The target is a putative zinc ribbon domain-containing protein from Daejeonella.

Target sequence: MENKNLCQSCSMPIEIDHVKGSEIDGSKSSEYCMYCYENGAFKEPGMSLGQMISVVETQMEKMNLPLKLIEASINKIPKLSRWKI

Starting nanobody, numbered sequentially along the chain: QVQLQESGGGLVQAGGSLRLSCAASGQTSDIEYFGWFRQAPGKEREFVALIIWESGIIYYADSVQGRFTISRDNAETTVYLQMNSLKPEDTAVYYCAARLKGSTKPRDDYDYWGQGTQVTVSS

In silico complex, binder last:
């Protein structure tokens, strides 16, 4: 089942409004989190897929999240809409 | 010190629902996140869901995504797990756990654990 509530850049859950990114008109993004996307644009538009995977893995490890959760999260990143093409 | 007290387990038919609670007391200000885990007989303990306390960000295991919902009581340090569309394979002892900021525990271990509450889903 596809998980619609993930940031389509980094796989972070975005069900909660305050972690959603912003569009140019100030509304909350339905696709991206606040760490990836602001004012209608990616904060790091030149970042590669490999760099995103490394950043996400590093951040989740710093939080001491369960290993299987980290693995599942980074394995989703290549399939997210930002990176499919 | 933190004490975790679980409740809400029981016997339910497949397709049914249960709501688990985990009440935390003591020095709860240092908690980084709460997690729900489960262990069926003869199997390893399995991650179910967690909530990062400060941000409210929630993660689910793929096996429960869309069926289970973790939530919290803003007025109390209490974490809930609403379990819907239960299946026989959800049968397990469910544990609440808390991990402290700066914890030295290995990943997949926690500073505090509840006693566990049995959930049995009959076919």
């Amino acid at each position: 089942m596809e998980n619609k509530n993930l940031c389509q850049s980094c796989s972070m859950p975005i069900e909660i409004d305050h972690v959603k990114g912003s569009e140019i008109d100030g509304s909350k993004s339905s696709e991206y989190c606040m760490y990836c996307y602001e004012n209608g644009a990616f904060k790091e538009p030149g970042m590669s897929l490999g760099q995103m995977i490394s950043v996400v893995e590093t951040q989740m490890e710093k939080m001491n999240l369960p290993l299987k959760l980290i693995e599942a999260s980074i394995n989703k990143i290549p399939k997210l809409s930002r990176w499919k093409i | 010190q933190v004490q975790l007290q679980e409740s809400g387990g029981g016997l339910v038919q497949a397709g049914g629902s249960l709501r688990l609670s985990c009440a935390a007391s003591g020095q709860t200000s240092d908690i980084e996140y709460f997690g729900w885990f489960r262990q069926a007989p003869g199997k390893e303990r399995e991650f179910v869901a967690l909530i990062i306390w400060e941000s409210g960000i929630i993660y689910y295991a793929d096996s429960v995504q869309g069926r289970f919902t973790i939530s919290r009581d803003n007025a109390e340090t209490t974490v809930y797990l609403q379990m819907n569309s239960l299946k026989p394979e959800d049968t397990a002892v469910y544990y609440c756990a808390a991990r402290l900021k700066g914890s030295t525990k290995p990943r997949d271990d926690y500073d505090y654990w509840g006693q566990g509450t049995q959930v049995t889903v009959s076919s």

All structures and binding changes described here are computed predictions, not experimental observations.

Relative to the starting design, our first parent, S55T is expected to bind about the same. Ser55, in the binder's CDR2, hydrogen-bonds to the target's His18 through its own backbone, and threonine does likewise. A backbone bond plausibly depends little on the side chain. The parent stays.

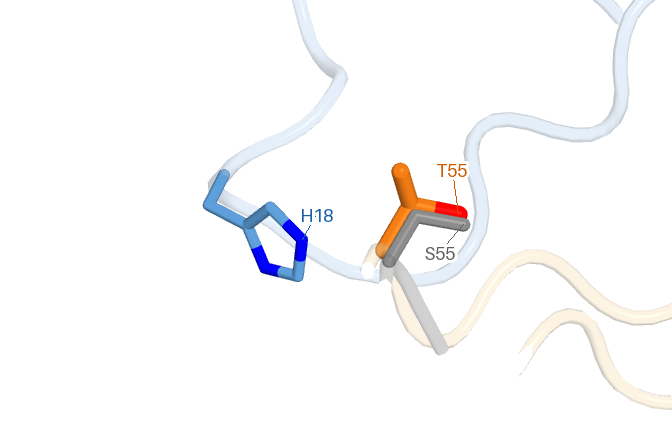
S55T beside the target's His18, with the old side chain gray, the new one orange and target residues blue. The close-ups each come from a single predicted structure, whose polar contacts are dashed; the text goes by what most predictions agree on, which may be fewer bonds.

The model suggests that I58L leaves affinity about where it was. This CDR2 isoleucine only grazes the target's Pro13, and leucine grazes Pro13 and Glu15. Exchanging similar side chains at the margin of the interface seems to matter little, and Ile58 is retained.

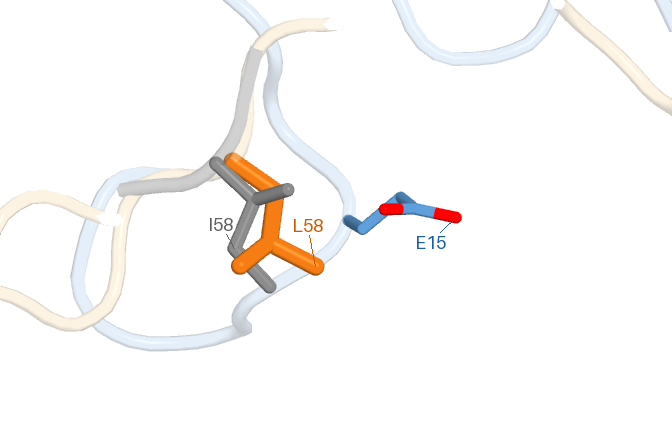
I58L with the target's Glu15.

The I57N variant is predicted to be a far worse binder than the parent. Ile57 in CDR2 rests against the target's Met12, Pro13 and Val19, all nonpolar. With asparagine, the model cannot place the binder reliably, so there are no new contacts to read. A polar amide is probably a poor substitute on this greasy patch, and the mutation is dropped.

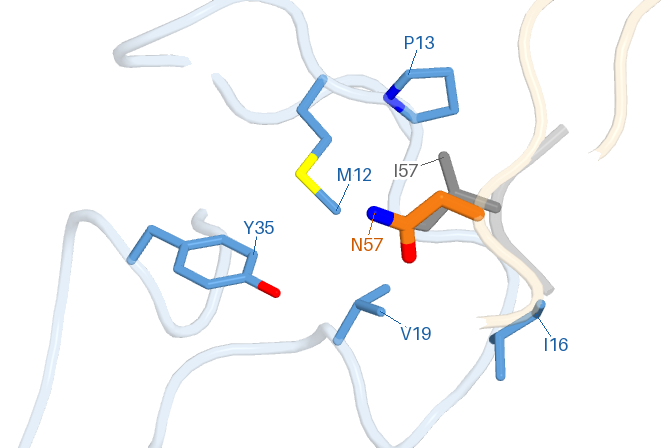
I57N with the target's Met12, Pro13, Ile16, Val19 and Tyr35.

Compared with the parent, S55P with D108Q is predicted to bind worse. Pro55 keeps the backbone bond to the target's His18 and adds contact with Val19. In CDR3, Asp108 hydrogen-bonds to the backbone of the target's Leu67, a residue that the longer, neutral glutamine only brushes. That lost bond is a plausible cause, but proline may also strain CDR2. Neither mutation is kept.

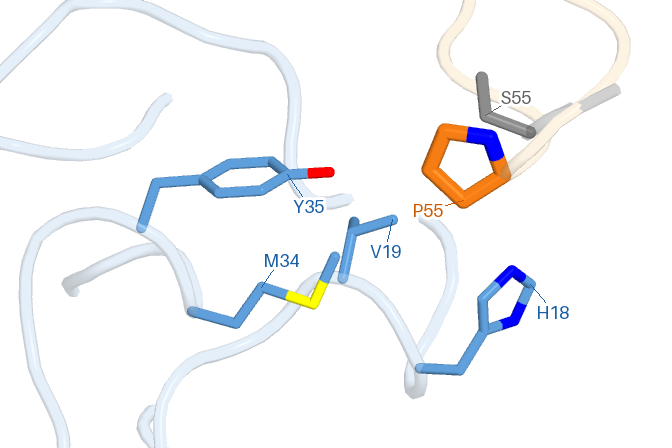
S55P with the target's His18, Val19, Met34 and Tyr35.

The model suggests that I52L with I57W lowers affinity. Both sit in CDR2. Leu52 keeps isoleucine's contact with the target's Met63 and adds Leu65. Trp57 still meets the target's Met12 but trades Pro13 and Val19 for Tyr35 and Met63.

Contacts shift elsewhere too: the binder's Tyr60 gains a hydrogen bond to the target's Glu15, for example, while its Arg99 loses contact with Asn64. The bulky indole may be resetting how the binder sits, though the two mutations cannot be judged separately. Both are discarded.

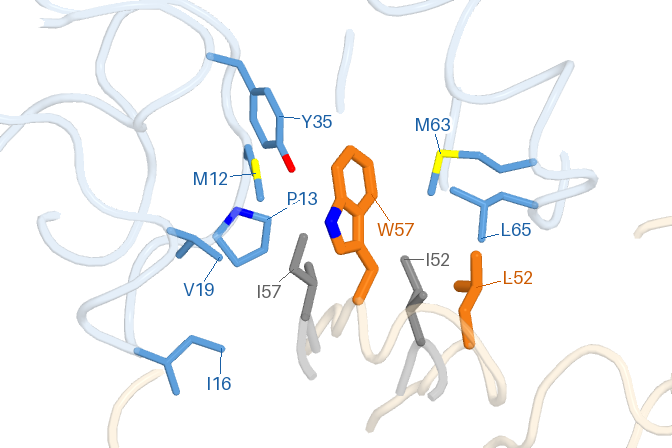
I52L and I57W with the target's Met12, Pro13, Val19, Tyr35, Met63 and Leu65.

The Y33W variant is predicted to be a better binder than the parent. Tyr33, in CDR1, lies against the target's Asn64 and Leu65 and hydrogen-bonds to the Asn64 backbone. Tryptophan stays against Leu65 and bonds to the backbone of both Met63 and Asn64. Its indole offers a broad nonpolar face and an NH donor, which seems to suit this turn of the target chain. This variant becomes the parent.

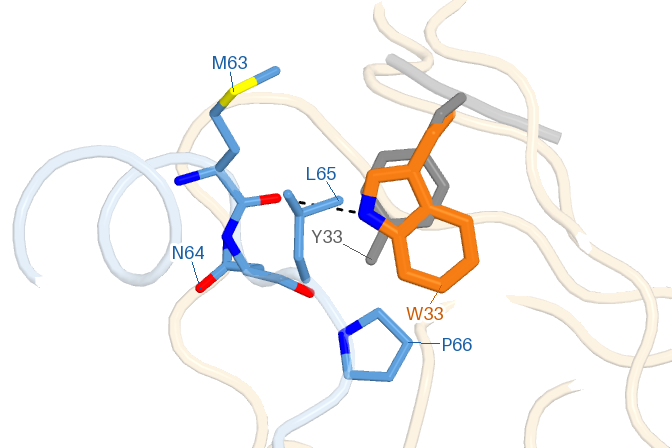
Y33W with the target's Met63, Asn64, Leu65 and Pro66.

Relative to that parent, P106R is expected to bind better. Neither proline nor arginine at this CDR3 position touches the target consistently, so the contacts do not explain the gain. The mutation is carried forward.

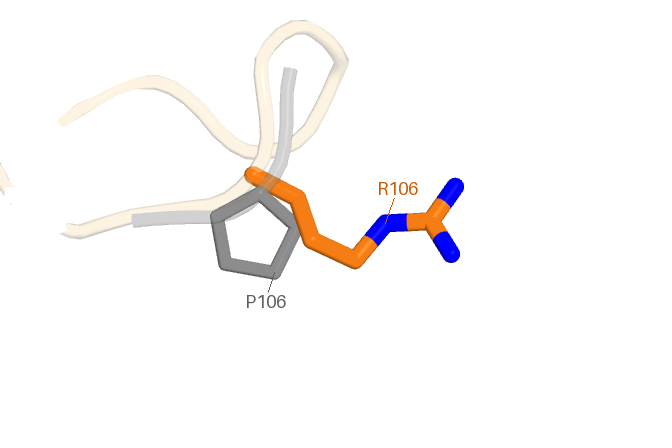
P106R, with no target residue close enough to be drawn.

The model suggests that R99L with K105R, both in CDR3, raises affinity. Leu99 lies against the target's Asn64, as arginine did. Lys105 had no stable contact, whereas Arg105 bonds to Asn64 through its own backbone.

Nearby, the binder's Asp109 gains a backbone bond to Asn64, and Asp108 settles against the target's Leu67 and regains its bond to that backbone, while the binder's Arg107 loses a bond to Leu65. The loop appears to seat itself better, though neither mutation can be credited alone. Both enter the parent.

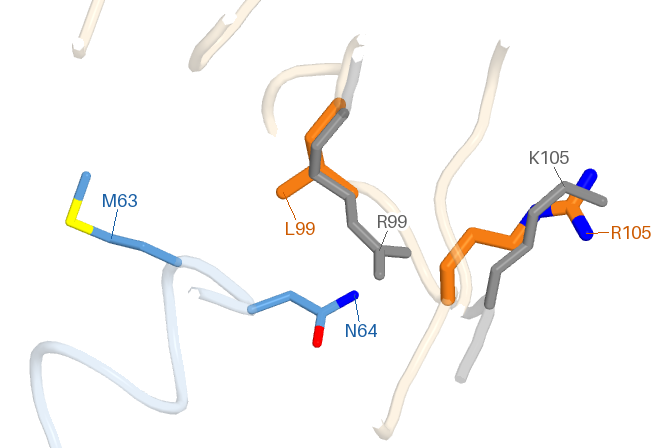
R99L and K105R with the target's Met63 and Asn64.

The R106P variant is predicted to be about as good a binder as the parent. Arginine and the restored proline each only skim the target's Asn64. Whatever arginine contributed earlier is not evident with this version of CDR3, so its benefit may depend on context. Arg106 stays.

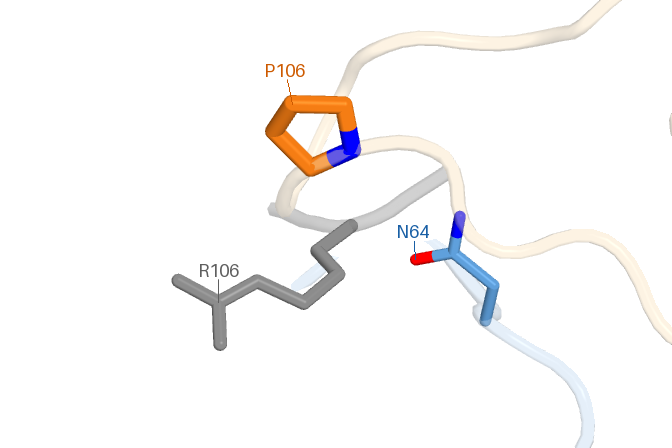
R106P with the target's Asn64.

Against the parent, L99T is expected to bind about the same. Threonine replaces leucine's packing on the target's Asn64 with a hydrogen bond. The binder's Trp33 and Tyr110 gain contacts with Asn64 and Pro66 respectively, while its framework Asp62 loses a salt bridge to the target's Lys76. These changes may offset one another, and Leu99 is retained.

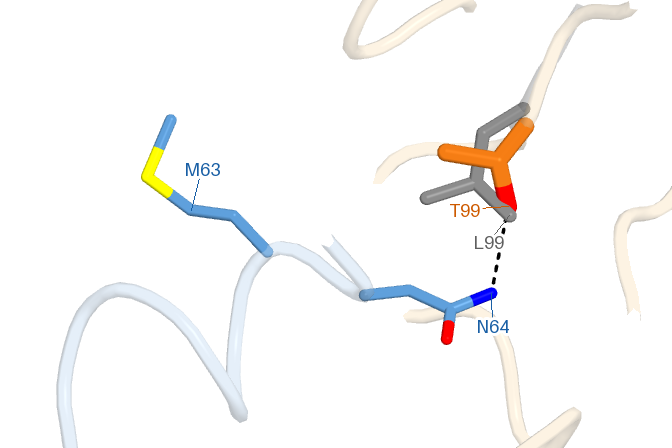
L99T with the target's Met63 and Asn64.

The model suggests that R105S with D108N leaves affinity lower than before. Ser105 preserves the backbone bond to the target's Asn64. Asn108, although close to aspartate in shape, gives up both the hydrogen bond and the packing with the target's Leu67, and the binder's Asp109 loses its bond to Asn64. This points toward the missing carboxylate, a strong acceptor for a backbone NH, but serine may share the blame. The parent is unchanged.

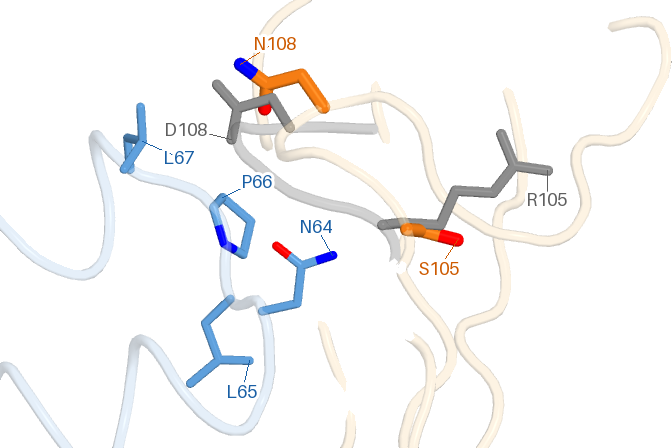
D108N and R105S with the target's Asn64, Leu65, Pro66 and Leu67.

The variant carrying G56M and Y59Q, both in CDR2, is predicted to be a far worse binder than the parent. Like glycine, Met56 hardly reaches the target's Ile16. Tyr59 spans the target's Pro13, Met60 and Leu69, and glutamine loses Met60, although the binder's Trp33 picks up Pro66. A narrow polar side chain probably covers this hydrophobic surface less well than a ring, and replacing glycine could also restrict the loop. Neither mutation is adopted.

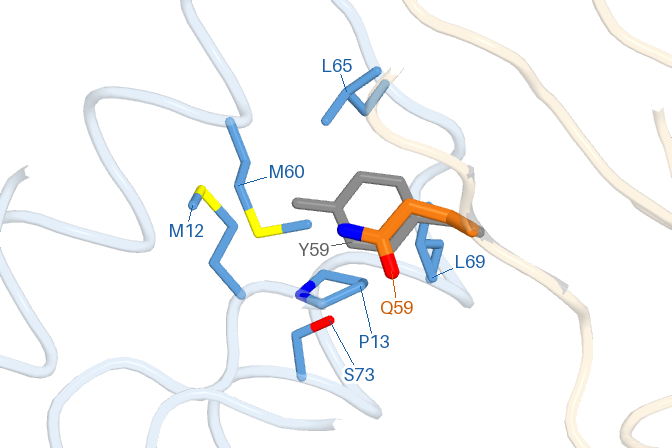
Y59Q with the target's Met12, Pro13, Met60, Leu65, Leu69 and Ser73.

Relative to the parent, the reversion W33Y is predicted to bind far worse. Tyrosine keeps the bond to the target's Met63 backbone and the contact with Leu65, and even packs against Met63. The losses lie around it: the binder's Glu32 and Ile52 leave Met63, and its Phe37 leaves Pro66, although Tyr59 gains Leu65. Tryptophan's advantage may therefore lie in how it positions its neighbors on the target. Trp33 stays.

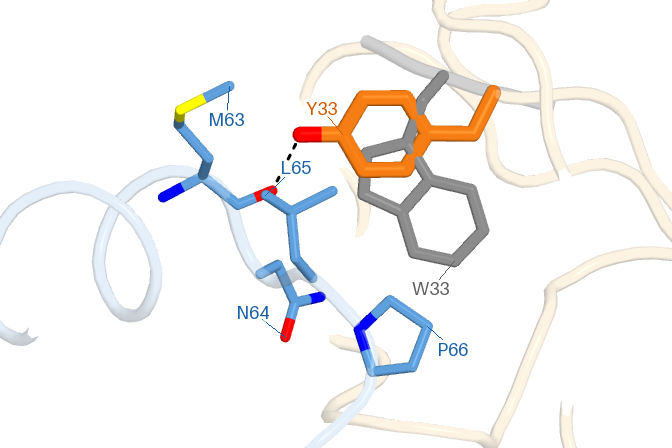
W33Y with the target's Met63, Asn64, Leu65 and Pro66.

The model suggests that E32Q leaves affinity essentially unchanged. Glutamate and glutamine at this CDR1 position both lie against the target's Met63. They are nearly the same shape and methionine is uncharged, so the charge seems dispensable. Glu32 is kept.

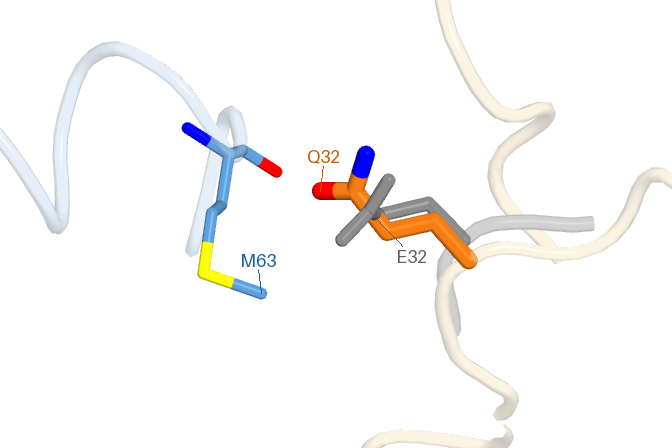
E32Q with the target's Met63.

The D108E variant is predicted to be a worse binder than the parent. Glutamate rests on the target's Pro66 instead of bonding to and packing against Leu67, and the binder's Asp109 again loses its bond to Asn64. Here position 108 changes alone and keeps its charge, so negative charge is evidently not enough. With the glutamine and asparagine variants, this suggests that the site favors a carboxylate at aspartate's short reach. Asp108 remains.

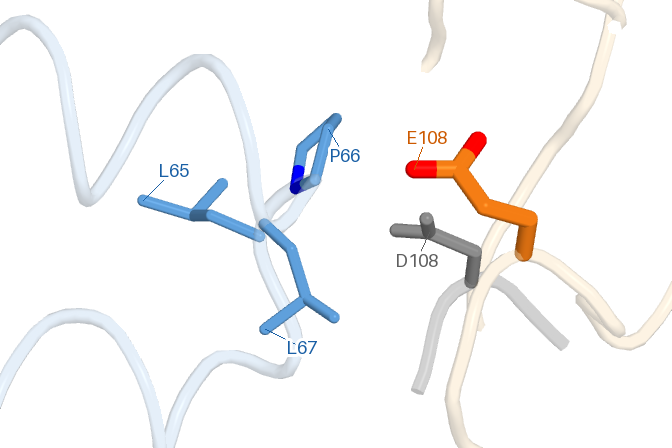
D108E with the target's Leu65, Pro66 and Leu67.

Compared with the parent, S55N is expected to bind about the same. Asparagine preserves the backbone bond to the target's His18, as every residue tried here does, which fits a contact that asks little of the side chain. Ser55 is retained.

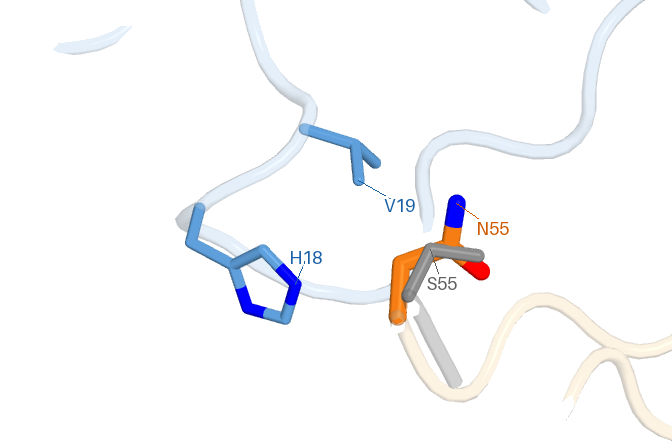
S55N with the target's His18 and Val19.

The best design overall carries Y33W, R99L, K105R and P106R. It is predicted to bind far better than the starting nanobody, and its interface is modelled with confidence.

Final sequence: QVQLQESGGGLVQAGGSLRLSCAASGQTSDIEWFGWFRQAPGKEREFVALIIWESGIIYYADSVQGRFTISRDNAETTVYLQMNSLKPEDTAVYYCAALLKGSTRRRDDYDYWGQGTQVTVSS

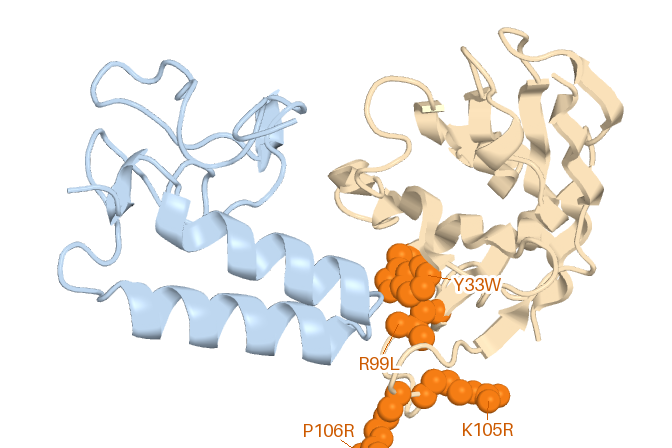
The whole final complex, with the target pale blue, the binder pale orange and side chains that differ from the start as orange spheres.

For this target, the predictions favor a binder that covers its nonpolar side chains while hydrogen-bonding along the stretch from Met63 to Leu67. On the binder, the clearest preferences are tryptophan at 33, against the target's Met63 and Leu65; a compact hydrophobe such as isoleucine at 57, on Met12, Pro13 and Val19; and aspartate at 108, at the Leu67 backbone. An aromatic ring at 59 also appears favored, though that evidence comes from a double mutation.

The binder's Phe37, Phe47, Leu50 and Ile52 supply further hydrophobic packing, and its CDR3 backbone bonds to the target's Asn64. Leu99 and Arg105 are supported only as a pair, with threonine serving equally at 99. Binder positions 32, 55 and 58 tolerate conservative changes, and 106 accepts arginine or proline in the final loop.

The predictions argue against returning to tyrosine at 33, placing a polar amide at 57 and lengthening the side chain at 108. Less certainly, they disfavor a bulky ring at 57, losing the ring at 59 and neutralizing 108.